# Side-chain replacements in a nanobody against an AlpA family regulator

The target is an AlpA family transcriptional regulator from an unclassified Frondihabitans, possibly just one domain of it: MEFTFSVRSSGLDISNDAQVDRLFNPDISILIAERDSEIWLSVDLDASSEADAFQQLVTHIDVAVPGVHIDRIDLDLVTVTEIATRLDISRETVRLWTTGKRRQDFPVSFGQAGDSRIWAWADVYEWVLEQGIVFPDVYALRPLGLRFTEAKNVSLAKARDAKRHGWIIQTQTVKPVAAQASGFAAVVASLEDRVYPAESRRVREFAA

The starting binder is a 112-residue nanobody (VHH): EVQLVESGGGLVQAGGSLRLSCVASGIIRLSPLIAWYRQPPGNERDWVATIANMEEDPADSVKGRFTVSRDNAKNTLYLQMNSLEPEDTATYYCWDAEARIWGQGTLVTVSS

Modelled complex:
Amino acid sequence: MEFTFSVRSSGLDISNDAQVDRLFNPDISILIAERDSEIWLSVDLDASSEADAFQQLVTHIDVAVPGVHIDRIDLDLVTVTEIATRLDISRETVRLWTTGKRRQDFPVSFGQAGDSRIWAWADVYEWVLEQGIVFPDVYALRPLGLRFTEAKNVSLAKARDAKRHGWIIQTQTVKPVAAQASGFAAVVASLEDRVYPAESRRVREFAA
Amino acid sequence: EVQLVESGGGLVQAGGSLRLSCVASGIIRLSPLIAWYRQPPGNERDWVATIANMEEDPADSVKGRFTVSRDNAKNTLYLQMNSLEPEDTATYYCWDAEARIWGQGTLVTVSS
Repeated sequence: MEFTFSVRSSGLDISNDAQVDRLFNPDISILIAERDSEIWLSVDLDASSEADAFQQLVTHIDVAVPGVHIDRIDLDLVTVTEIATRLDISRETVRLWTTGKRRQDFPVSFGQAGDSRIWAWADVYEWVLEQGIVFPDVYALRPLGLRFTEAKNVSLAKARDAKRHGWIIQTQTVKPVAAQASGFAAVVASLEDRVYPAESRRVREFAA
Repeated sequence: EVQLVESGGGLVQAGGSLRLSCVASGIIRLSPLIAWYRQPPGNERDWVATIANMEEDPADSVKGRFTVSRDNAKNTLYLQMNSLEPEDTATYYCWDAEARIWGQGTLVTVSS
């Protein structure tokens, strides 16, 4: 199963090319963005479950970029307009879903932002699957579930609060049996089928 | 929110030179593997050149004439085009393999 989610991070120095280069991974697609002076990571990866998906990212960060922390998982809240855009359908179709005039059991909204109702994309995603509606390829990746995300964000917030107040954070340090460091050539190789035409694709070696 | 914007296209005489730029916004580091493509009028998009970090890999048709480079501090990809030929007339696009997005394109016209 391929999962997609975003996290807010701290401790990454974007001007440190060596640190940033270590963040890239052949098995974990990462985009680095800045929102309101915070560094956000948009992550795509293959995993057996949402818990496995998040744990793979945590492990990668701890090994490859020590000193970088995951502060929060994005809830990925969407309006009718954003739902329509992601599904490549009209806003009116989505509005009819939200009122029950077309199809049944559209998810309960997460809340409002101003006059706009908002939903967790994860809830909309599961409903769309249950309806047999086809996703555009870009949005076919599975989000982390809302309940999982909320629970994990509580845990992440408690960990930050414990650090800030000087409380003992009881983590049983399990020494990794083998840390897998991704070489730059492996990162490049994992992307080649997205870039080179089929007739030009082959394993390439690039200088580190 | 992620966007790539190409610039630097224009009209040039055969044998001339142009430098194209691709600037990313919405992401603050271009991916390790970025490419230039071009679409000649009425044809499909063709691969032009790839850069892996700082190592370029131009297609055979442009080897020796086109050079690819990047500037991480400016979040920018460059294509230096020399010894331009009428066959190089196309709309040029950048492609970020991680983000899976195209730029809007910049038109290059090479007159004989």

Numbering is sequential along each chain and follows no antibody scheme. The site joins two parts of the target. One includes a strand running from S29 to E34 and a helix carrying D17, V20 and D21, with I14 and F24 in nearby loops. The other is a helical stretch from F184 to V195, followed by Y196 and the C-terminal tail. The nanobody's CDR1 and CDR3 span both parts, while CDR2 lies toward the second.

All structures and binding effects described here are inferred by computation, and none has been observed in an experiment. Each mutant is compared with the parent sequence, meaning the best design up to that point.

## R29W

Replacing the binder's R29 with tryptophan makes the modelled interaction much weaker. This CDR1 arginine forms a salt bridge with target D17, hydrogen bonds to the backbone of I14 and lies against V20 and F24. Tryptophan could offer those last residues a hydrophobic surface, but it has no charge for D17, which may be why the mutant cannot be placed reliably on the target.

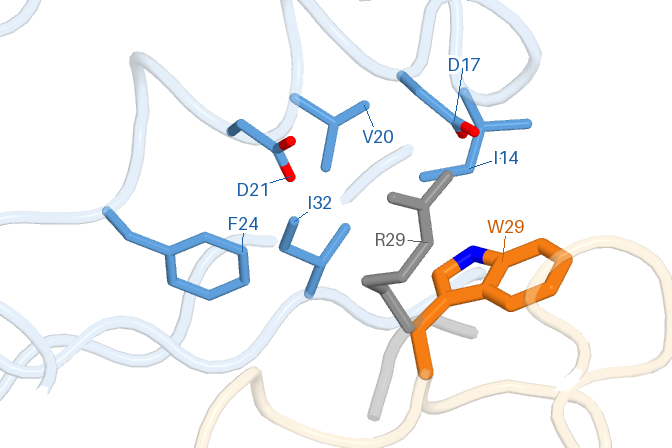
R29W overlaid on the parent's pose near target I14, D17, V20 and F24, with the old side chain gray, the new one orange and target residues blue. The close-ups each come from a single predicted structure, whose polar contacts are dashed; some don't hold up in repeat predictions, and the text doesn't count them.

## I27V

With I27V in CDR1, the modelled interaction weakens sharply. The isoleucine only grazes target L31, I32 and A33, yet removing one methylene leaves no dependable binding pose. Such light contacts do not explain the loss, though I27 might help shape its loop.

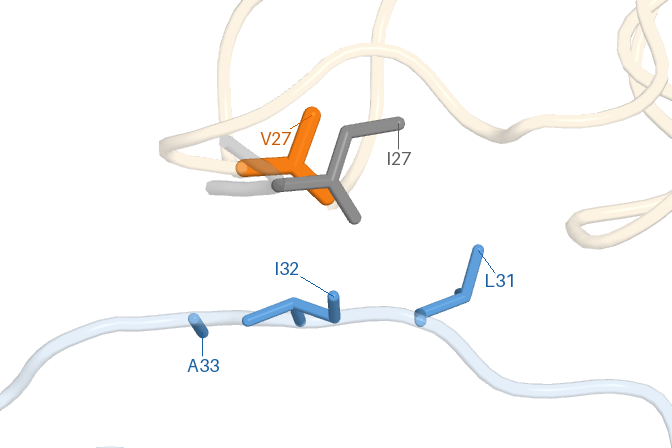
I27V beside target L31, I32 and A33.

## D57E

The CDR2 replacement D57E gives a far weaker modelled interaction. The binder's aspartate hydrogen bonds to target Y196 and pairs with R204, whereas the mutant has no well-defined docking position. Glutamate keeps the charge, so its extra length or an effect on loop shape is a likelier cause.

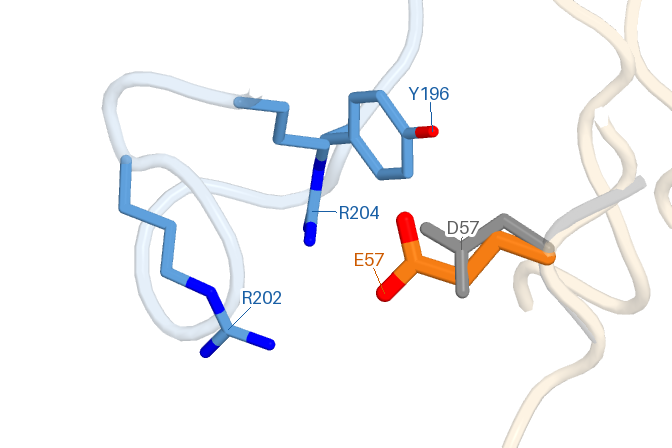
D57E overlaid on the parent's pose, with target Y196, R202 and R204.

## P32G

The modelled interaction gets much weaker when the binder's P32 becomes glycine. The proline ring in CDR1 nestles against target F24, F184 and V187, linking both parts of the site. Glycine removes that nonpolar surface and frees the backbone, and either change could explain why no convincing complex emerges.

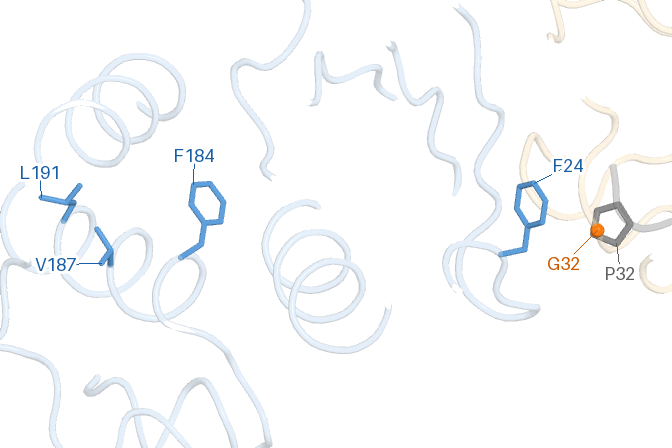
P32G among target F24, F184, V187 and L191.

## A97E

Glutamate in place of the binder's A97 weakens the modelled interaction. This CDR3 alanine touches target L191 and hydrogen bonds to R194 through its backbone. Although a negative charge might seem a good partner for R194, the glutamate only brushes it.

The nanobody also moves. Its P32 loses target V187, and its L33 and Y37 lose their contacts with V195. The position may be too tight for a longer side chain.

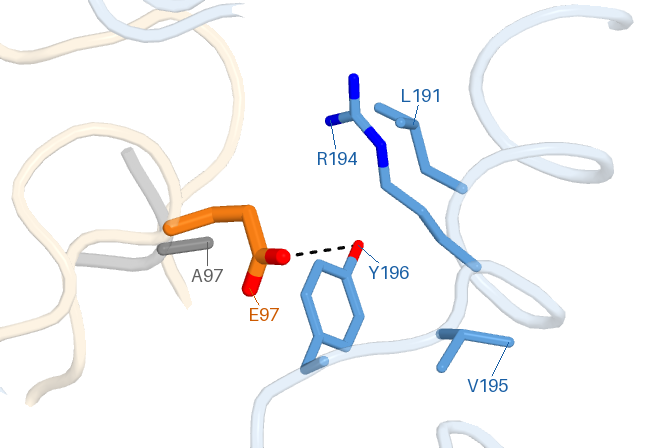
A97E near target L191, R194, V195 and Y196.

## A52S

Serine in place of the binder's A52 strengthens the modelled interaction. In CDR2, the alanine touches target V188 and F206, while the serine keeps only V188. Elsewhere, binder P32 gains contact with target L191, binder E55 leaves F206, and binder D57 loses its salt bridge to R204.

No hydrogen bond to the target appears for the new hydroxyl, so the cause is uncertain. Better seating on the helix may outweigh the contacts lost at the tail. A52S is carried forward into the parent sequence.

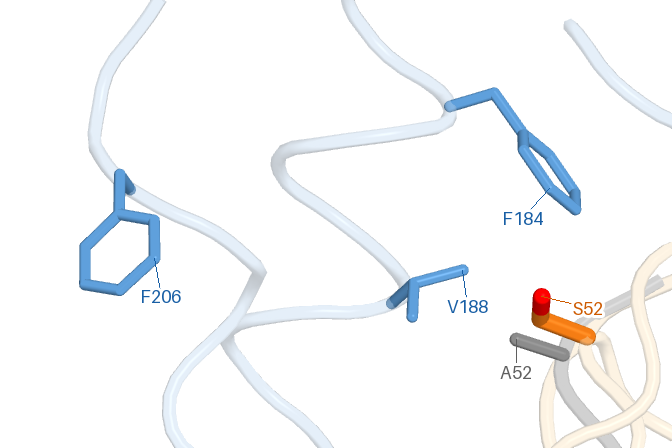
A52S with target F184, V188 and F206.

## R29G

For R29G, the modelled interaction is far weaker. In the current parent sequence, the binder's R29 forms salt bridges with target D17 and D21 and still rests against V20 and F24. Glycine offers neither charge nor a side chain, and no reliable pose is found. Together with the tryptophan mutant, this suggests a need for arginine's combination of reach and positive charge.

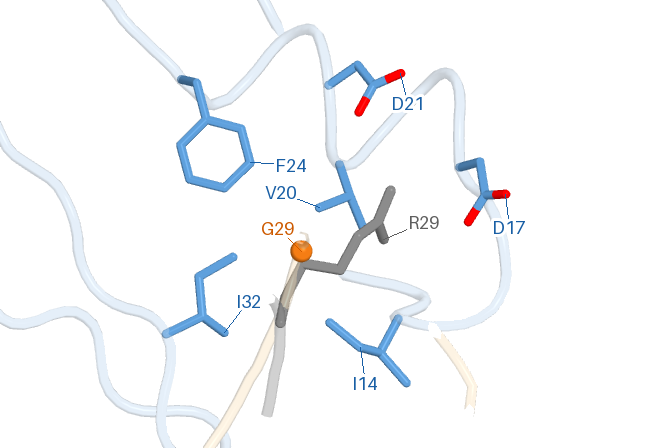
R29G overlaid on the parent's pose, near target D17, V20, D21 and F24.

## L30W

Putting tryptophan at the binder's L30 greatly weakens the modelled interaction. This CDR1 leucine makes only glancing contact with target F24, but the mutant has no trustworthy placement. The contacts leave this unexplained, although a bulky ring could disturb the loop between R29 and P32.

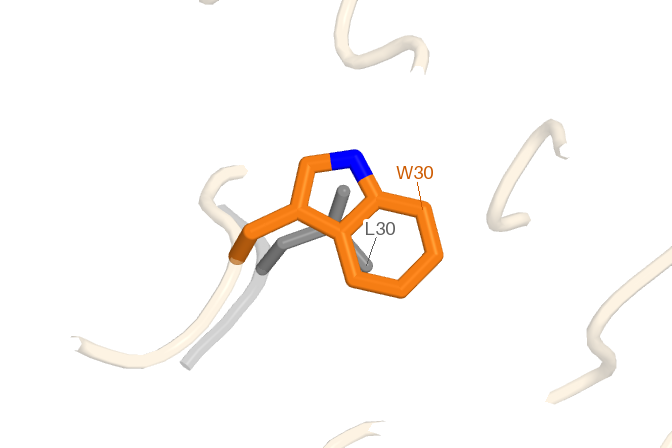
L30W, with no target residue close enough to be drawn.

## A59W

A much weaker modelled interaction follows the CDR2 replacement A59W. Neither the alanine nor the tryptophan keeps a consistent contact with the target, so the effect appears indirect. The nanobody settles differently, with its Y37 now touching target P197, while its P32, L33 and T50 lose target L191, E192 and Y196, respectively. The added bulk may push it out of its earlier fit.

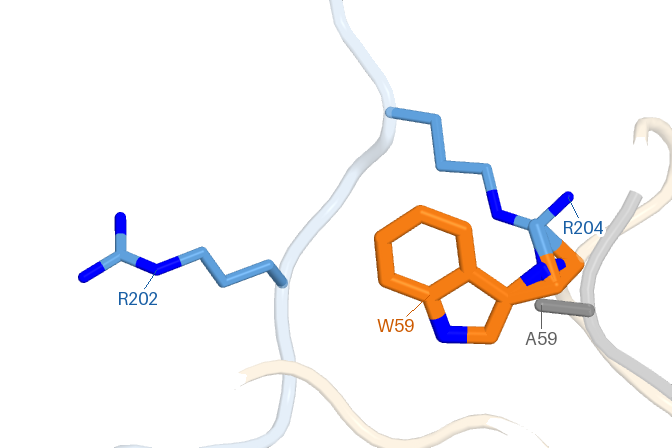
A59W with target R202 and R204.

## N53F

When the binder's N53 becomes phenylalanine, the modelled interaction gets stronger. The CDR2 asparagine hydrogen bonds to target D21 and touches F184. Phenylalanine gives up the hydrogen bond but stays against both residues and extends to V187 and V188. Covering this hydrophobic helix face with an aromatic ring plausibly accounts for the gain.

In addition, binder framework residue N72 now touches and hydrogen bonds to target D17, while binder P32 loses F184 and binder A97 loses L191. N53F joins A52S in the parent sequence.

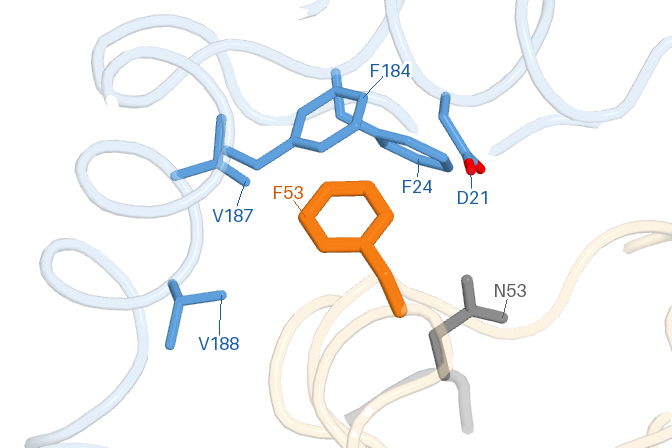
N53F among target D21, F24, F184, V187 and V188.

## R100T

R100T leaves the modelled interaction essentially unchanged. The binder's CDR3 arginine lies against target R194, putting like charges close together. Threonine keeps the contact without that repulsion, but binder E98 loses its hydrogen bond to the backbone of target I30. These effects may cancel, or both may be minor. The parent sequence keeps R100.

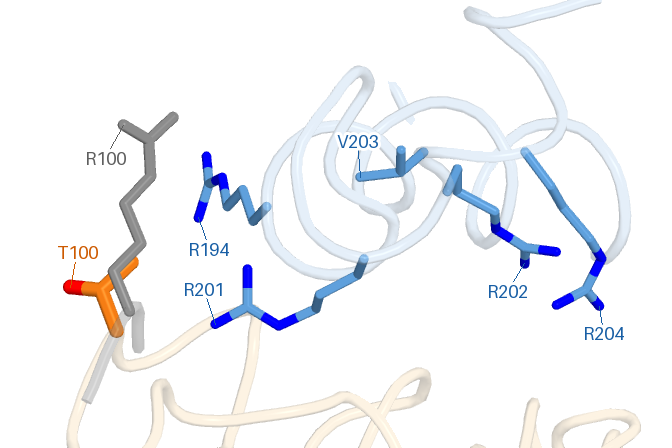
R100T near target R194 and residues R201 to R204.

## I28R

The modelled interaction weakens drastically with I28R. The binder's I28, in CDR1, fits against target I14, I32, A33 and E34, and its backbone hydrogen bonds to that of I32. Arginine could in principle pair with E34, but no credible complex results. A long, charged side chain probably suits this largely nonpolar spot poorly and may disrupt the backbone pairing.

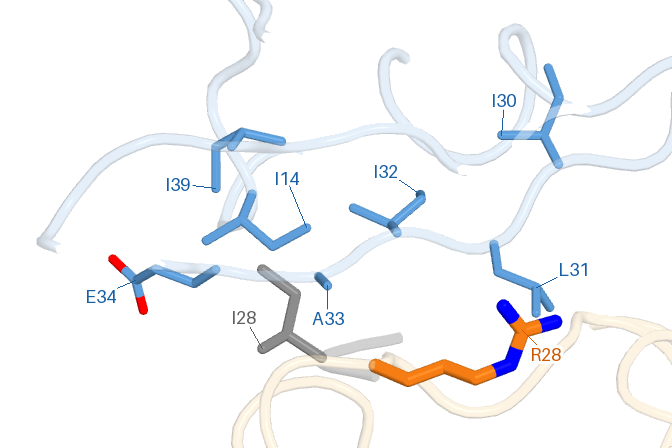
I28R overlaid on the parent's pose, near target I14, I32, A33 and E34.

## A97L

Leucine at the binder's position 97 makes the modelled interaction considerably weaker. The alanine's backbone hydrogen bond to target R194 disappears, and leucine finds no lasting contact of its own. As the nanobody repositions, its F53 gains target F24, but its P32 loses V187 and L191 and its L33 loses E192. Since both glutamate and leucine displace the binder, size looks like the shared problem.

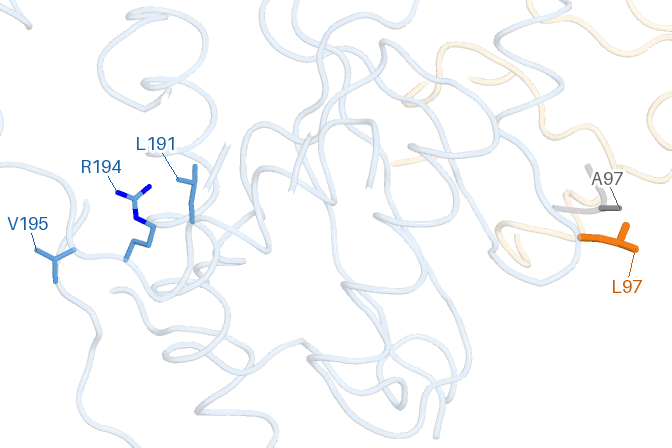
A97L beside target L191, R194 and V195.

## P32Y

With tyrosine replacing the binder's P32, the modelled interaction is much weaker. The proline now sits against target F24, V187 and L191. An aromatic ring might seem suited to those neighbors, yet the mutant yields no reliable pose. Tyrosine may be too large for the space, and it lacks proline's backbone constraint.

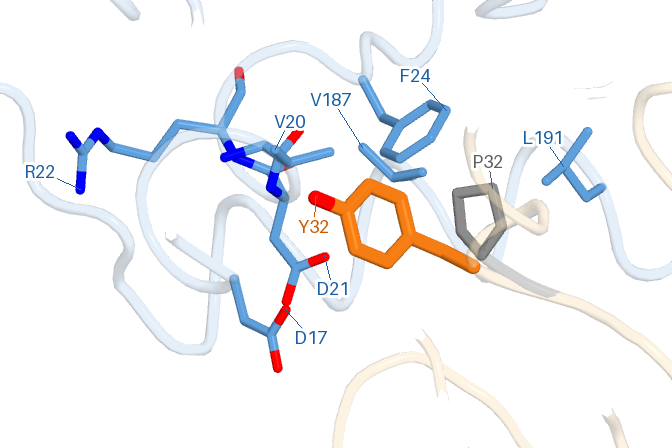
P32Y overlaid on the parent's pose, with target D21, F24, V187 and L191.

## P32E

P32E weakens the modelled interaction by a wide margin. It puts a carboxylate where the binder's proline meets target F24, V187 and L191, and the complex becomes poorly defined. Burying a charge there is likely to be costly, and the loop again loses its rigid ring.

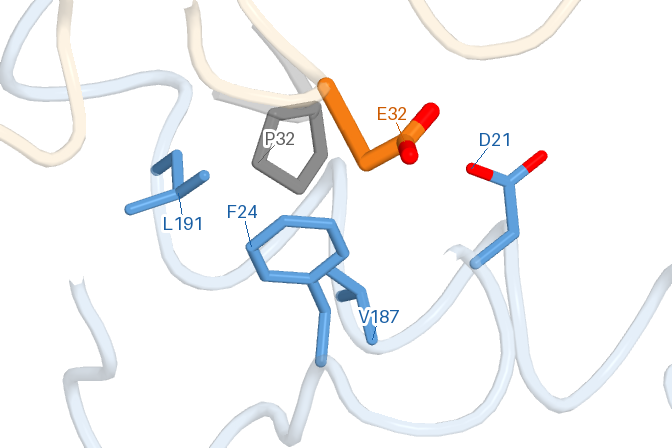
P32E overlaid on the parent's pose, near target D21, F24, V187 and L191.

## P32G alongside S52 and F53

In the current parent sequence, P32G again produces a far weaker modelled interaction. Glycine removes the ring that touches target F24, V187 and L191, and even with binder F53 present no convincing pose is found. Tiny, aromatic and acidic replacements all fare badly here, which points to proline's particular shape and rigidity.

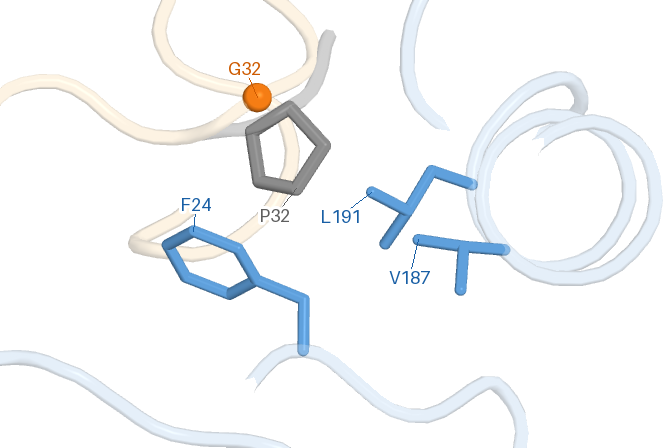
P32G overlaid on the parent's pose, with target F24, V187 and L191.

## L33I

Changing the binder's L33 to isoleucine gives a weaker modelled interaction. This CDR1 leucine rests against target L191, E192 and V195. Isoleucine keeps L191 and V195 but trades E192 for V188, and binder W95 gains contact with V195. The contacts alone do not explain the decline. Branching closer to the backbone may fit less comfortably beside P32.

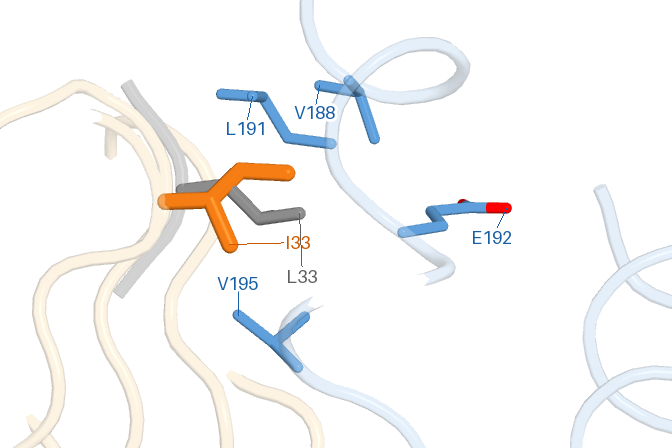
L33I against target V188, L191, E192 and V195.

## The resulting design

The best design overall carries A52S and N53F: EVQLVESGGGLVQAGGSLRLSCVASGIIRLSPLIAWYRQPPGNERDWVATISFMEEDPADSVKGRFTVSRDNAKNTLYLQMNSLEPEDTATYYCWDAEARIWGQGTLVTVSS

Its modelled interaction is stronger than that of the starting nanobody, and the predicted interface has moderate confidence.

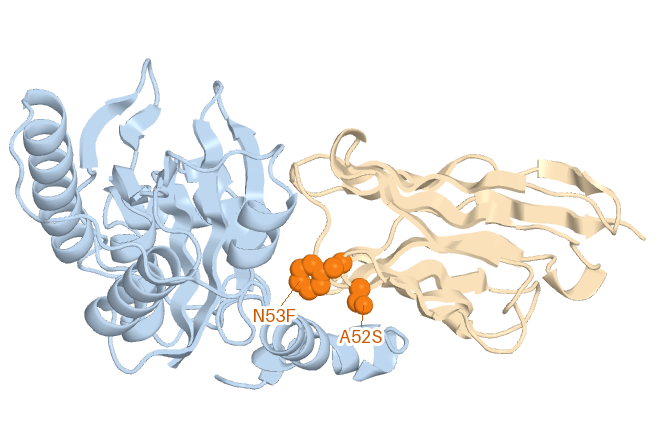
The whole final complex, with the target pale blue, the binder pale orange and the side chains that differ from the start as orange spheres.

## What this target wants from a binder

The predictions favor a CDR1 that bridges both parts of the site with closely fitting side chains. That means hydrophobic I28 against target I14 and the strand at I32, positively charged R29 by target D17 and D21, and compact, rigid P32 against target F24, V187 and L191. Leucine is preferred to isoleucine at binder position 33, next to target L191 and V195.

In CDR2, they favor an aromatic ring at position 53 over target F184, V187 and V188, with serine beside it at 52. In CDR3, a small residue at 97 appears to preserve the backbone hydrogen bond to target R194, while position 100 accepts arginine or threonine. Binder Y37, N72, W95 and E98 also make hydrogen bonds to the target, but their importance is untested.

The predictions argue against putting charge at binder positions 28 and 32, removing it at 29, or adding bulk at 30, 59 and 97. Even the conservative replacements I27V and D57E greatly weaken the modelled interaction, so neither chemical similarity nor light contact with the target makes a change safe.